Student: This site on a predicted thioesterase from Ignavigranum ruoffiae mixes exposed strand backbone, greasy patches and charges of both signs. How can a 71-residue minibinder satisfy them all?

Target: MEKTFIVKKEHGADQIGSGMLAVLSTPTLLAFMEQVAQEEGQTHCQPGESTVGIEVQLNHLKATKIGQEVHIQAQLVEQNKRILTYDIQAWEGEEKIGQAQHKRAIINVESFLAKL

Starting binder: MKELSELDEDRLEAYGAVYSKALEELRKNKEKGGDGNNFEFEVDYRGYTFIVIISAFSPYSLSLEIKLVKS

Co-folded model of the target and the binder:
């Protein structure tokens, strides 16, 4: 599963008021990665099911300026029962800006929400 | 420690809820300029005990792992 995101001003690390550079924040990069992994994971779900994250290891390798495009590729590398394991890569053009290993669990949406 | 694939749906749902909450709190802390370090703490959630392990190294590494201790 692949998607492209535009880094917007609200995605910048400078939004925390520290005077930091206007670059894509690490939490936002992770949010992009999880969005792509969730969309891929949904293709493995039955009606009434979705996925929730349960583990992540992220390396954010390079800063990306506001206005640039980020390309996210989430590849399912293992499914063991309800557990989906992803290898996620992030690119700015030909430059790798991040990578993650991420696990998601297939759950029943109604049951999950009722137990929160 | 059990394999994640061996957990029943109720435990996996609890795993997801704990993960989501921990990630939300970490995200808020990072956005406010909080310091990231290695830390580990216990969370009791719906009768389950989890160990949450967070590694957030400046400038560019983030890890969130959760281990179920009690079933």
């Amino acid at each position: 599963m692949e998607k492209t995101f535009i880094v917007k001003k609200e995605h910048g690390a400078d939004q925390i008021g520290s005077g930091m550079l206007a670059v894509l924040s690490t939490p936002t990069l992770l949010a992009f990665m999880e969005q792509v992994a969730q969309e891929e994971g949904q293709t493995h779900c039955q009606p009434g099911e979705s996925t929730v994250g349960i583990e992540v290891q992220l390396n954010h390798l390079k800063a990306t300026k506001i206005g640039q495009e980020v390309h996210i590729q989430a590849q399912l590398v293992e499914q063991n029962k309800r557990i989906l394991t992803y290898d996620i890569q992030a690119w700015e053009g030909e430059e790798k800006i991040g990578q993650a290993q991420h696990k998601r669990a297939i759950i029943n949406v109604e049951s999950f929400l009722a137990k929160l | 420690m059990k394999e994640l694939s061996e957990l029943d749906e109720d435990r996996l749902e609890a795993y997801g809820a704990v993960y989501s909450k921990a990630l939300e709190e970490l995200r808020k802390n990072k956005e406010k300029g909080g310091d990231g370090n290695n830390f580990e703490f216990e969370v009791d959630y719906r009768g389950y005990t989890f160990i949450v392990i967070i590694s957030a190294f400046s400038p560019y590494s983030l890890s969130l792992e959760i281990k179920l201790v009690k079933s």

Tutor: Compare each candidate's swaps, all on the binder, with the best design so far. Structures and binding changes alike are computed, not measured in a lab.

Student: What do Glu13Asp, Ala17Phe and Gly33Tyr do?

Tutor: Predicted binding holds steady. In the binder's helix, the shorter Asp13 keeps the salt bridge to target Lys115 but loses target Ile107 and Ser111. Phe17 trades target Phe112 for Leu116, and Tyr33 finds no lasting partner. The starting design stays.

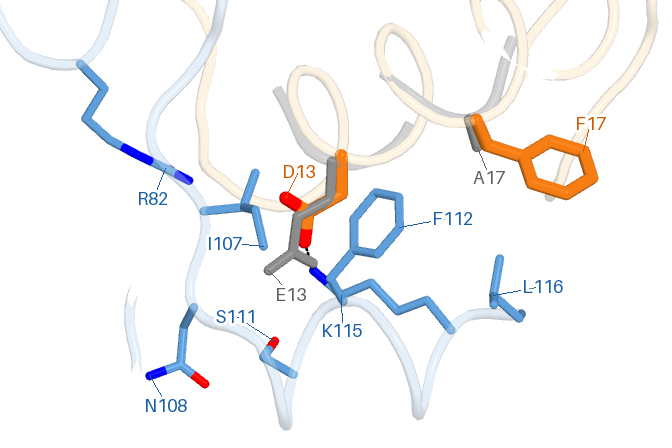
Glu13Asp and Ala17Phe near target Phe112, Lys115 and Leu116, with old side chains gray, new ones orange and target residues blue. Throughout, dashed lines are the polar contacts of just the one model drawn; the text counts only contacts that most of the models share.

Student: Ala17Ile with Tyr60His?

Tutor: They are predicted to be harmless, but are not kept. Ile17 extends beyond target Phe112 to Lys115 and Leu116. The binder's loop residue 60 still pairs its backbone with target His60.

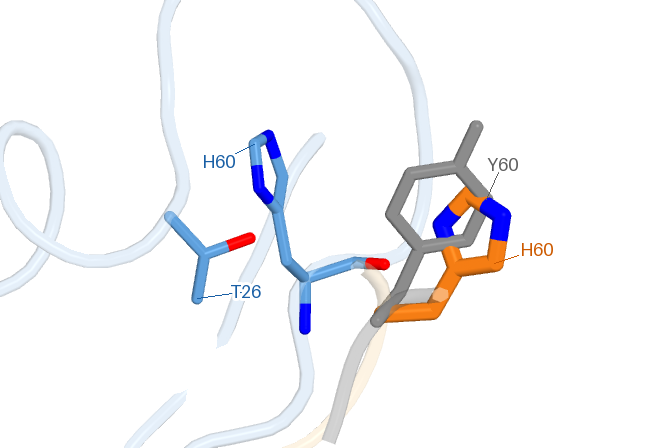
Tyr60His beside target Thr26 and His60.

Student: Glu13Arg, Glu31Arg and Leu64Val?

Tutor: Predicted affinity hardly moves, so nothing carries forward. Arg13 replaces a salt bridge with like charge near target Lys115, and Arg31 leaves target Ile16. Val64, in the binder's strand, adds side-chain contact with target Val56, which may compensate.

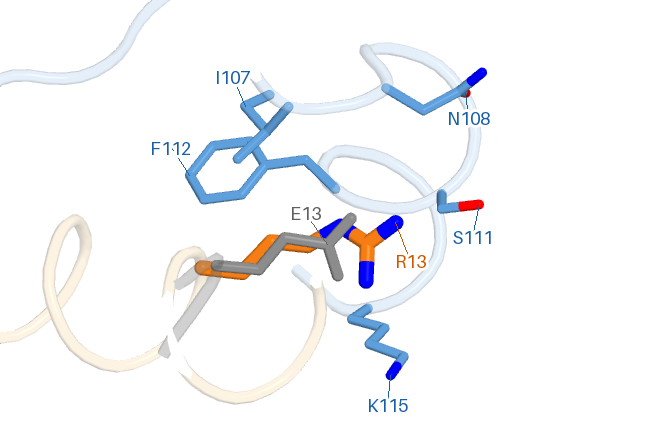
Glu13Arg near target Ile107 and Lys115.

Student: Ala17Ile with Glu31Ala?

Tutor: Predicted binding is unchanged, and neither is kept. Ile17 again broadens its contact, while Ala31 gives up target Ile16, apparently a dispensable partner.

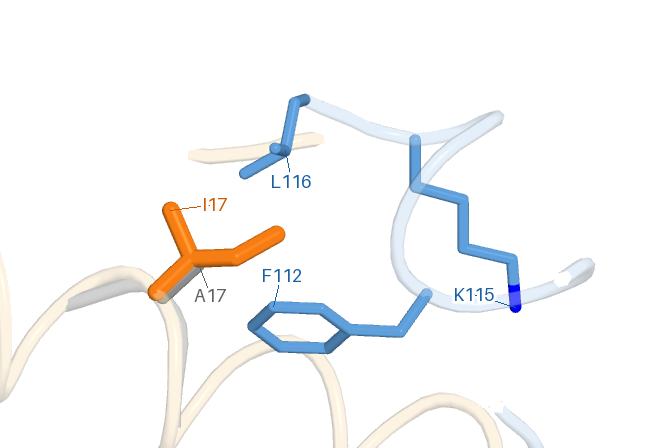
Ala17Ile beside target Phe112, Lys115 and Leu116.

Student: Tyr19Arg, Leu23Asn and Leu64Tyr?

Tutor: Predicted binding is weaker, and the binder sits differently. Its Tyr19 covered the target strand from Gly53 to Val56; Arg19 forms a salt bridge with target Glu34 but abandons that cover. Asn23 shifts from target Leu30 to Pro27, and Tyr64 pairs its backbone with target Leu58 instead of Val56. All are dropped.

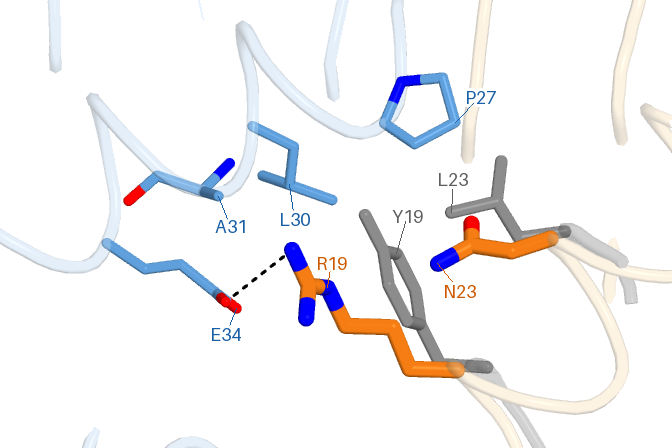
Tyr19Arg and Leu23Asn near target Pro27, Leu30 and Glu34, with the old binder laid onto the new pose.

Student: Leu4Tyr, Tyr60His and Ser61Ala?

Tutor: Predicted affinity rises, and all three carry forward. In a binder loop, Tyr4 keeps leucine's contacts with target Ile54 and Ile83, reaches Lys103 and hydrogen-bonds to Glu55. His60 retains its backbone pairing, and residue 61 still only grazes the target. A ring with a polar tip plausibly suits this mixed patch, though no candidate isolates it.

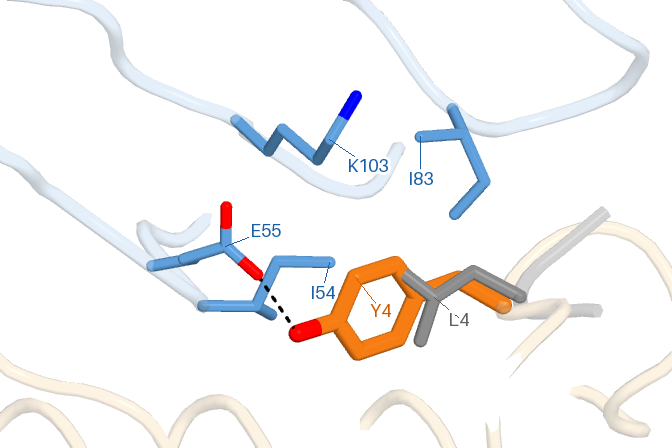
Leu4Tyr among target Ile54, Glu55, Ile83 and Lys103.

Student: Gly16Ala and Ala61Glu?

Tutor: The pair is predicted to be harmful and is discarded. Glu61 stays peripheral. Where glycine only skimmed the surface, Ala16 presses against target Val52 and Phe112, and binder Tyr15 loses target Ile54. Even a methyl may wedge the helix away.

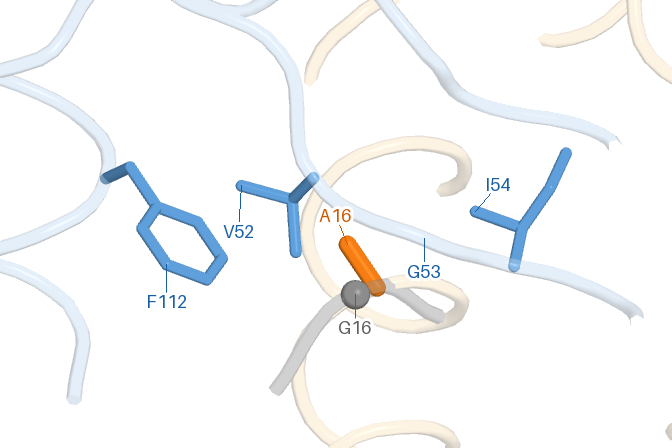
Gly16Ala beside target Val52, Gly53, Ile54 and Phe112.

Student: Tyr4Lys, Asp10His and Arg46Gly?

Tutor: Predicted binding is far weaker, and they are dropped. No reliable pose emerges, so explanations are tentative. The swaps remove the binder's Tyr4 ring, along with Asp10's salt bridge and Arg46's contact, both with target Lys115.

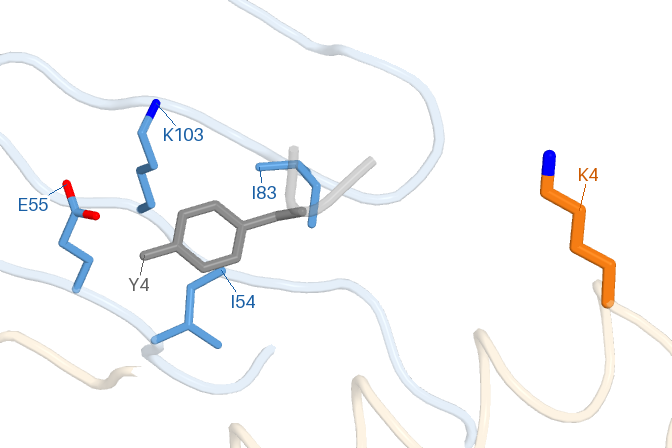
Tyr4Lys near target Ile54, Ile83 and Lys103, with the variant laid onto the earlier pose.

Student: Tyr4Met, Glu13Ile and Glu31Tyr?

Tutor: Predicted affinity stays level, and none is adopted. Met4 loses target Glu55 but still covers Ile54, Ile83 and Lys103. Ile13 keeps glutamate's neighbors without its polar bonds, and Tyr31 loses touch with the target. Nonpolar cover may matter more here than hydrogen bonds.

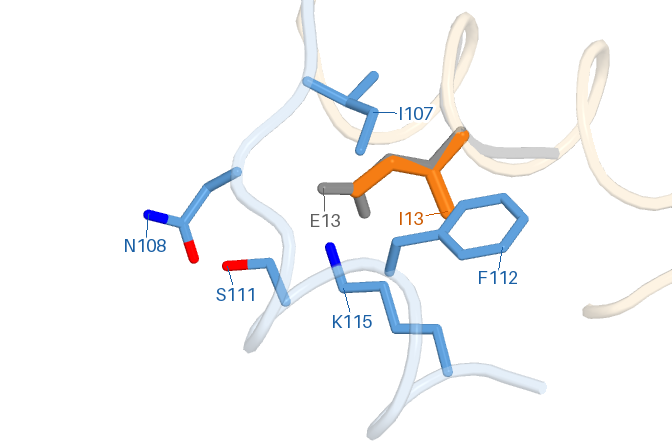
Glu13Ile among target Ile107, Ser111, Phe112 and Lys115.

Student: Tyr15Val, Glu25Phe and Leu62Phe?

Tutor: Together they are predicted to be helpful, and they join the best design so far. Val15 still meets target Ile54, Phe62 keeps its backbone and side-chain contacts with target Leu58, and Phe25 has no stable partner. Binder His60 gains a hydrogen bond to target Thr26, but the swapped residues' own contacts don't explain the gain.

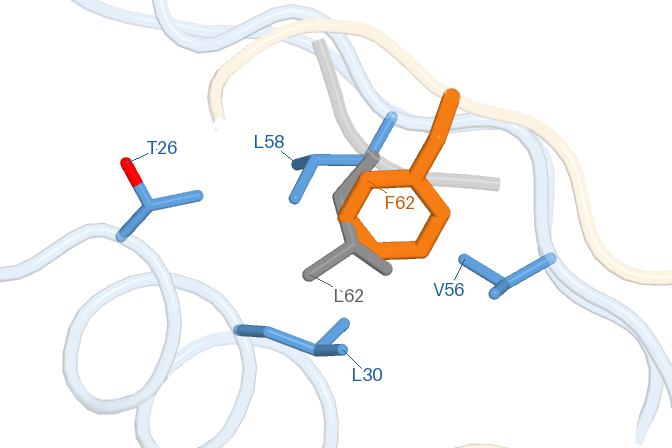
Leu62Phe near target Leu30, Val56 and Leu58.

Student: Gly16Arg, Tyr19Leu and Glu31Asn?

Tutor: Predicted affinity falls sharply, with no trustworthy pose, so they are rejected. Arg16 may not fit where glycine lay close to the target strand, and Leu19 lacks the ring that covered it. Binder Glu31 had only brushed target Gly17.

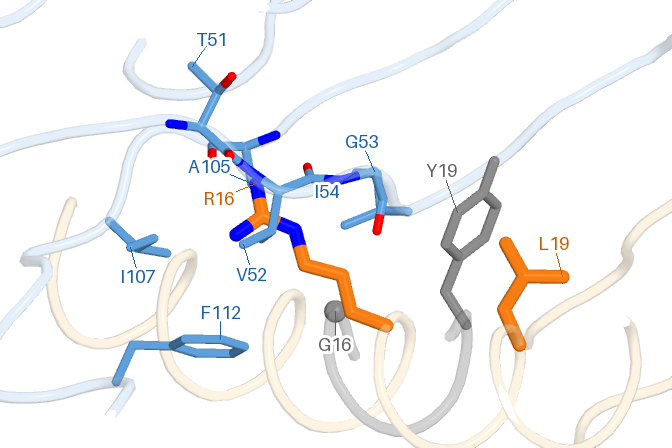
Tyr19Leu and Gly16Arg near target Val52, Gly53 and Ile54, with the variant laid onto the earlier pose.

Student: Lys30Leu and Glu65Lys?

Tutor: Predicted binding is stronger, and both are kept. The binder's Glu65 placed its negative charge beside target Glu55; Lys65 keeps the contact without that repulsion, though no salt bridge appears. Binder residue 30 goes from grazing target Ser18 to having no regular partner, so charge relief seems the likelier cause.

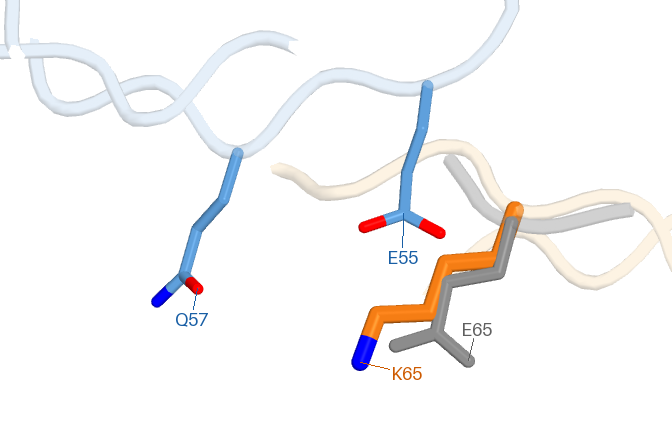
Glu65Lys beside target Glu55 and Gln57.

Student: Glu31Ala and Ser63Arg?

Tutor: They are predicted to be harmless, and are left behind. Ala31 still touches target Ser18 but loses Gly17 and the hydrogen bond to Ser18's backbone. Arg63 rests against target Gln57, as serine did.

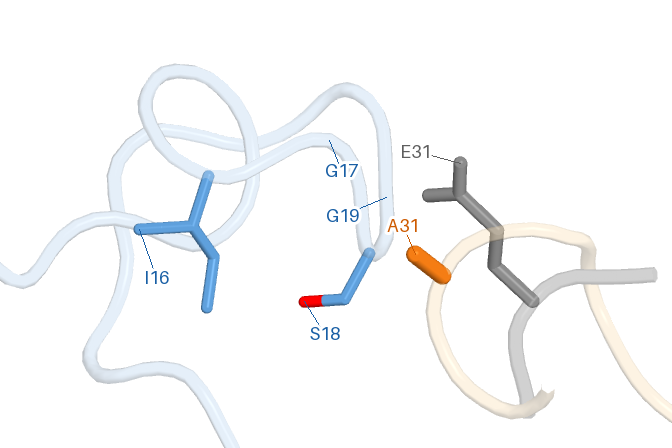
Glu31Ala beside target Gly17 and Ser18.

Student: Glu9Leu and Leu64Ile?

Tutor: Predicted affinity is about the same, so neither stays. Leu9 trades a salt bridge with target Arg82 and a hydrogen bond to Asn108 for nonpolar contact with Arg82 and Ile107. Ile64 keeps its backbone pairing with target Val56 and adds side-chain contact.

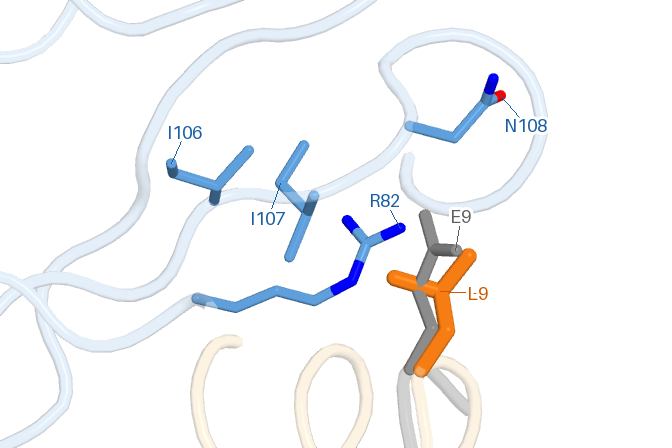
Glu9Leu near target Arg82, Ile107 and Asn108.

Student: Tyr4Pro, Tyr19Val and Arg27Glu?

Tutor: The set is predicted to be very harmful and is dropped, with no dependable pose to inspect. Both binder tyrosines flanking target Ile54 give way to smaller residues, probably too short to cover it. The arginine that touched target Pro27 goes too.

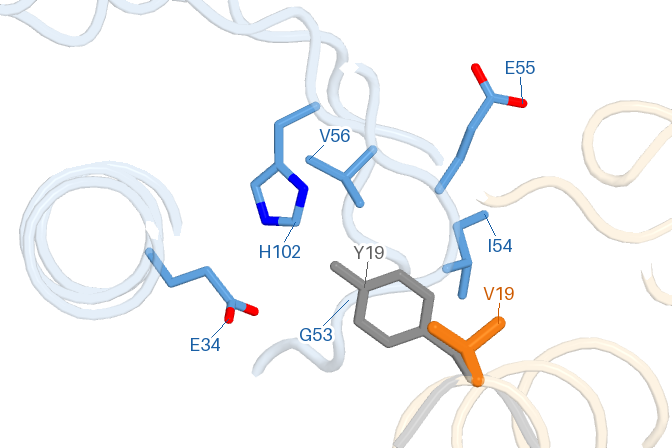
Tyr19Val near target Glu34, Ile54 and Val56.

Student: Leu12Asn, Arg46Pro and Leu64Phe?

Tutor: Predicted binding is much weaker, so all are discarded. Polar Asn12 keeps target Ala105 but loses Arg82 and Ile83, and binder Tyr4 loses much of its footing, suggesting that Leu12 supports this nonpolar cluster. Pro46 also leaves target Lys115, while Phe64 adds side-chain contact with target Val56.

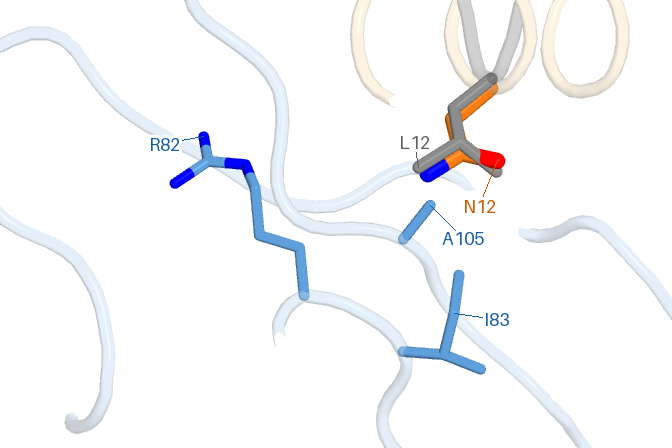
Leu12Asn near target Arg82, Ile83 and Ala105.

Student: Tyr4Asn and Leu64Pro?

Tutor: Predicted affinity drops steeply, and neither is kept. Asn4 only skims the patch that tyrosine covered. Pro64 touches target Val56, but proline has no backbone NH, and the strand pairing there disappears. Either loss could be responsible.

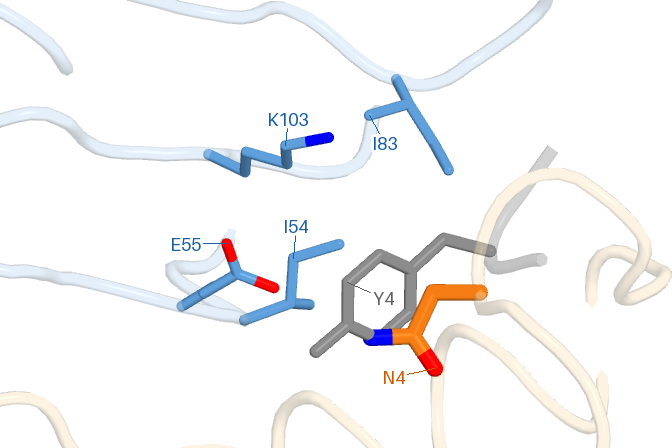
Tyr4Asn near target Ile54, Glu55, Ile83 and Lys103.

Student: Ala17Ile and Phe62Trp?

Tutor: Predicted binding changes little, so both are set aside. Ile17 meets target Phe112 and Leu116 more fully than alanine did, and Trp62 adds target Val56 to phenylalanine's Leu30 and Leu58. Extra contact need not bring a predicted gain.

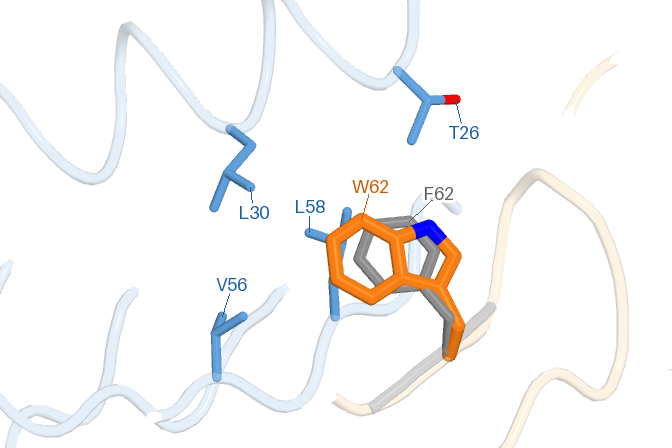
Phe62Trp among target Leu30, Val56 and Leu58.

Student: Which design comes out best?

Tutor: The one combining Leu4Tyr, Tyr15Val, Glu25Phe, Lys30Leu, Tyr60His, Ser61Ala, Leu62Phe and Glu65Lys. Its interface is confidently modelled, and its predicted binding is far stronger than the start's.

Final binder: MKEYSELDEDRLEAVGAVYSKALEFLRKNLEKGGDGNNFEFEVDYRGYTFIVIISAFSPHAFSLKIKLVKS

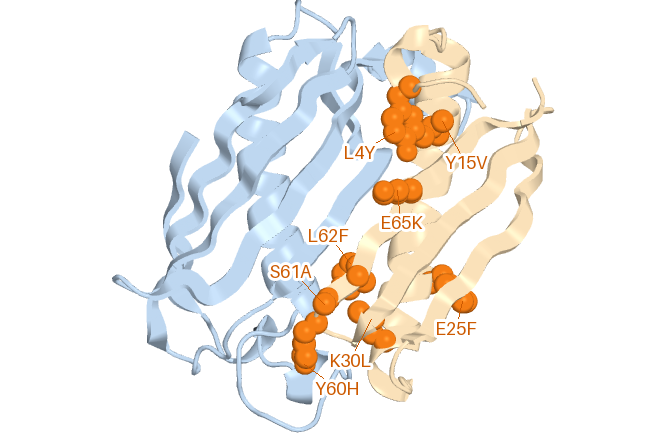
The final complex, with the target pale blue, the binder pale orange and side chains that differ from the start as orange spheres.

Student: So what does this target want?

Tutor: The predictions favor nonpolar cover around target Ile54 and Ile83, from tyrosine or methionine at binder position 4, leucine at 12 and tyrosine at 19, with glycine at 16 leaving room. They favor backbone pairing from binder positions 60, 62 and 64 to target His60, Leu58 and Val56, with an aromatic at 62, an aliphatic at 64, and lysine at 65 facing target Glu55. Binder positions 9, 13, 17 and 31 look tolerant.

They disfavor short or charged residues at binder position 4, a polar residue at 12, added bulk at 16, losing the ring at 19, and proline or an aromatic at 64. Because the swaps came in groups, each of these preferences remains an inference.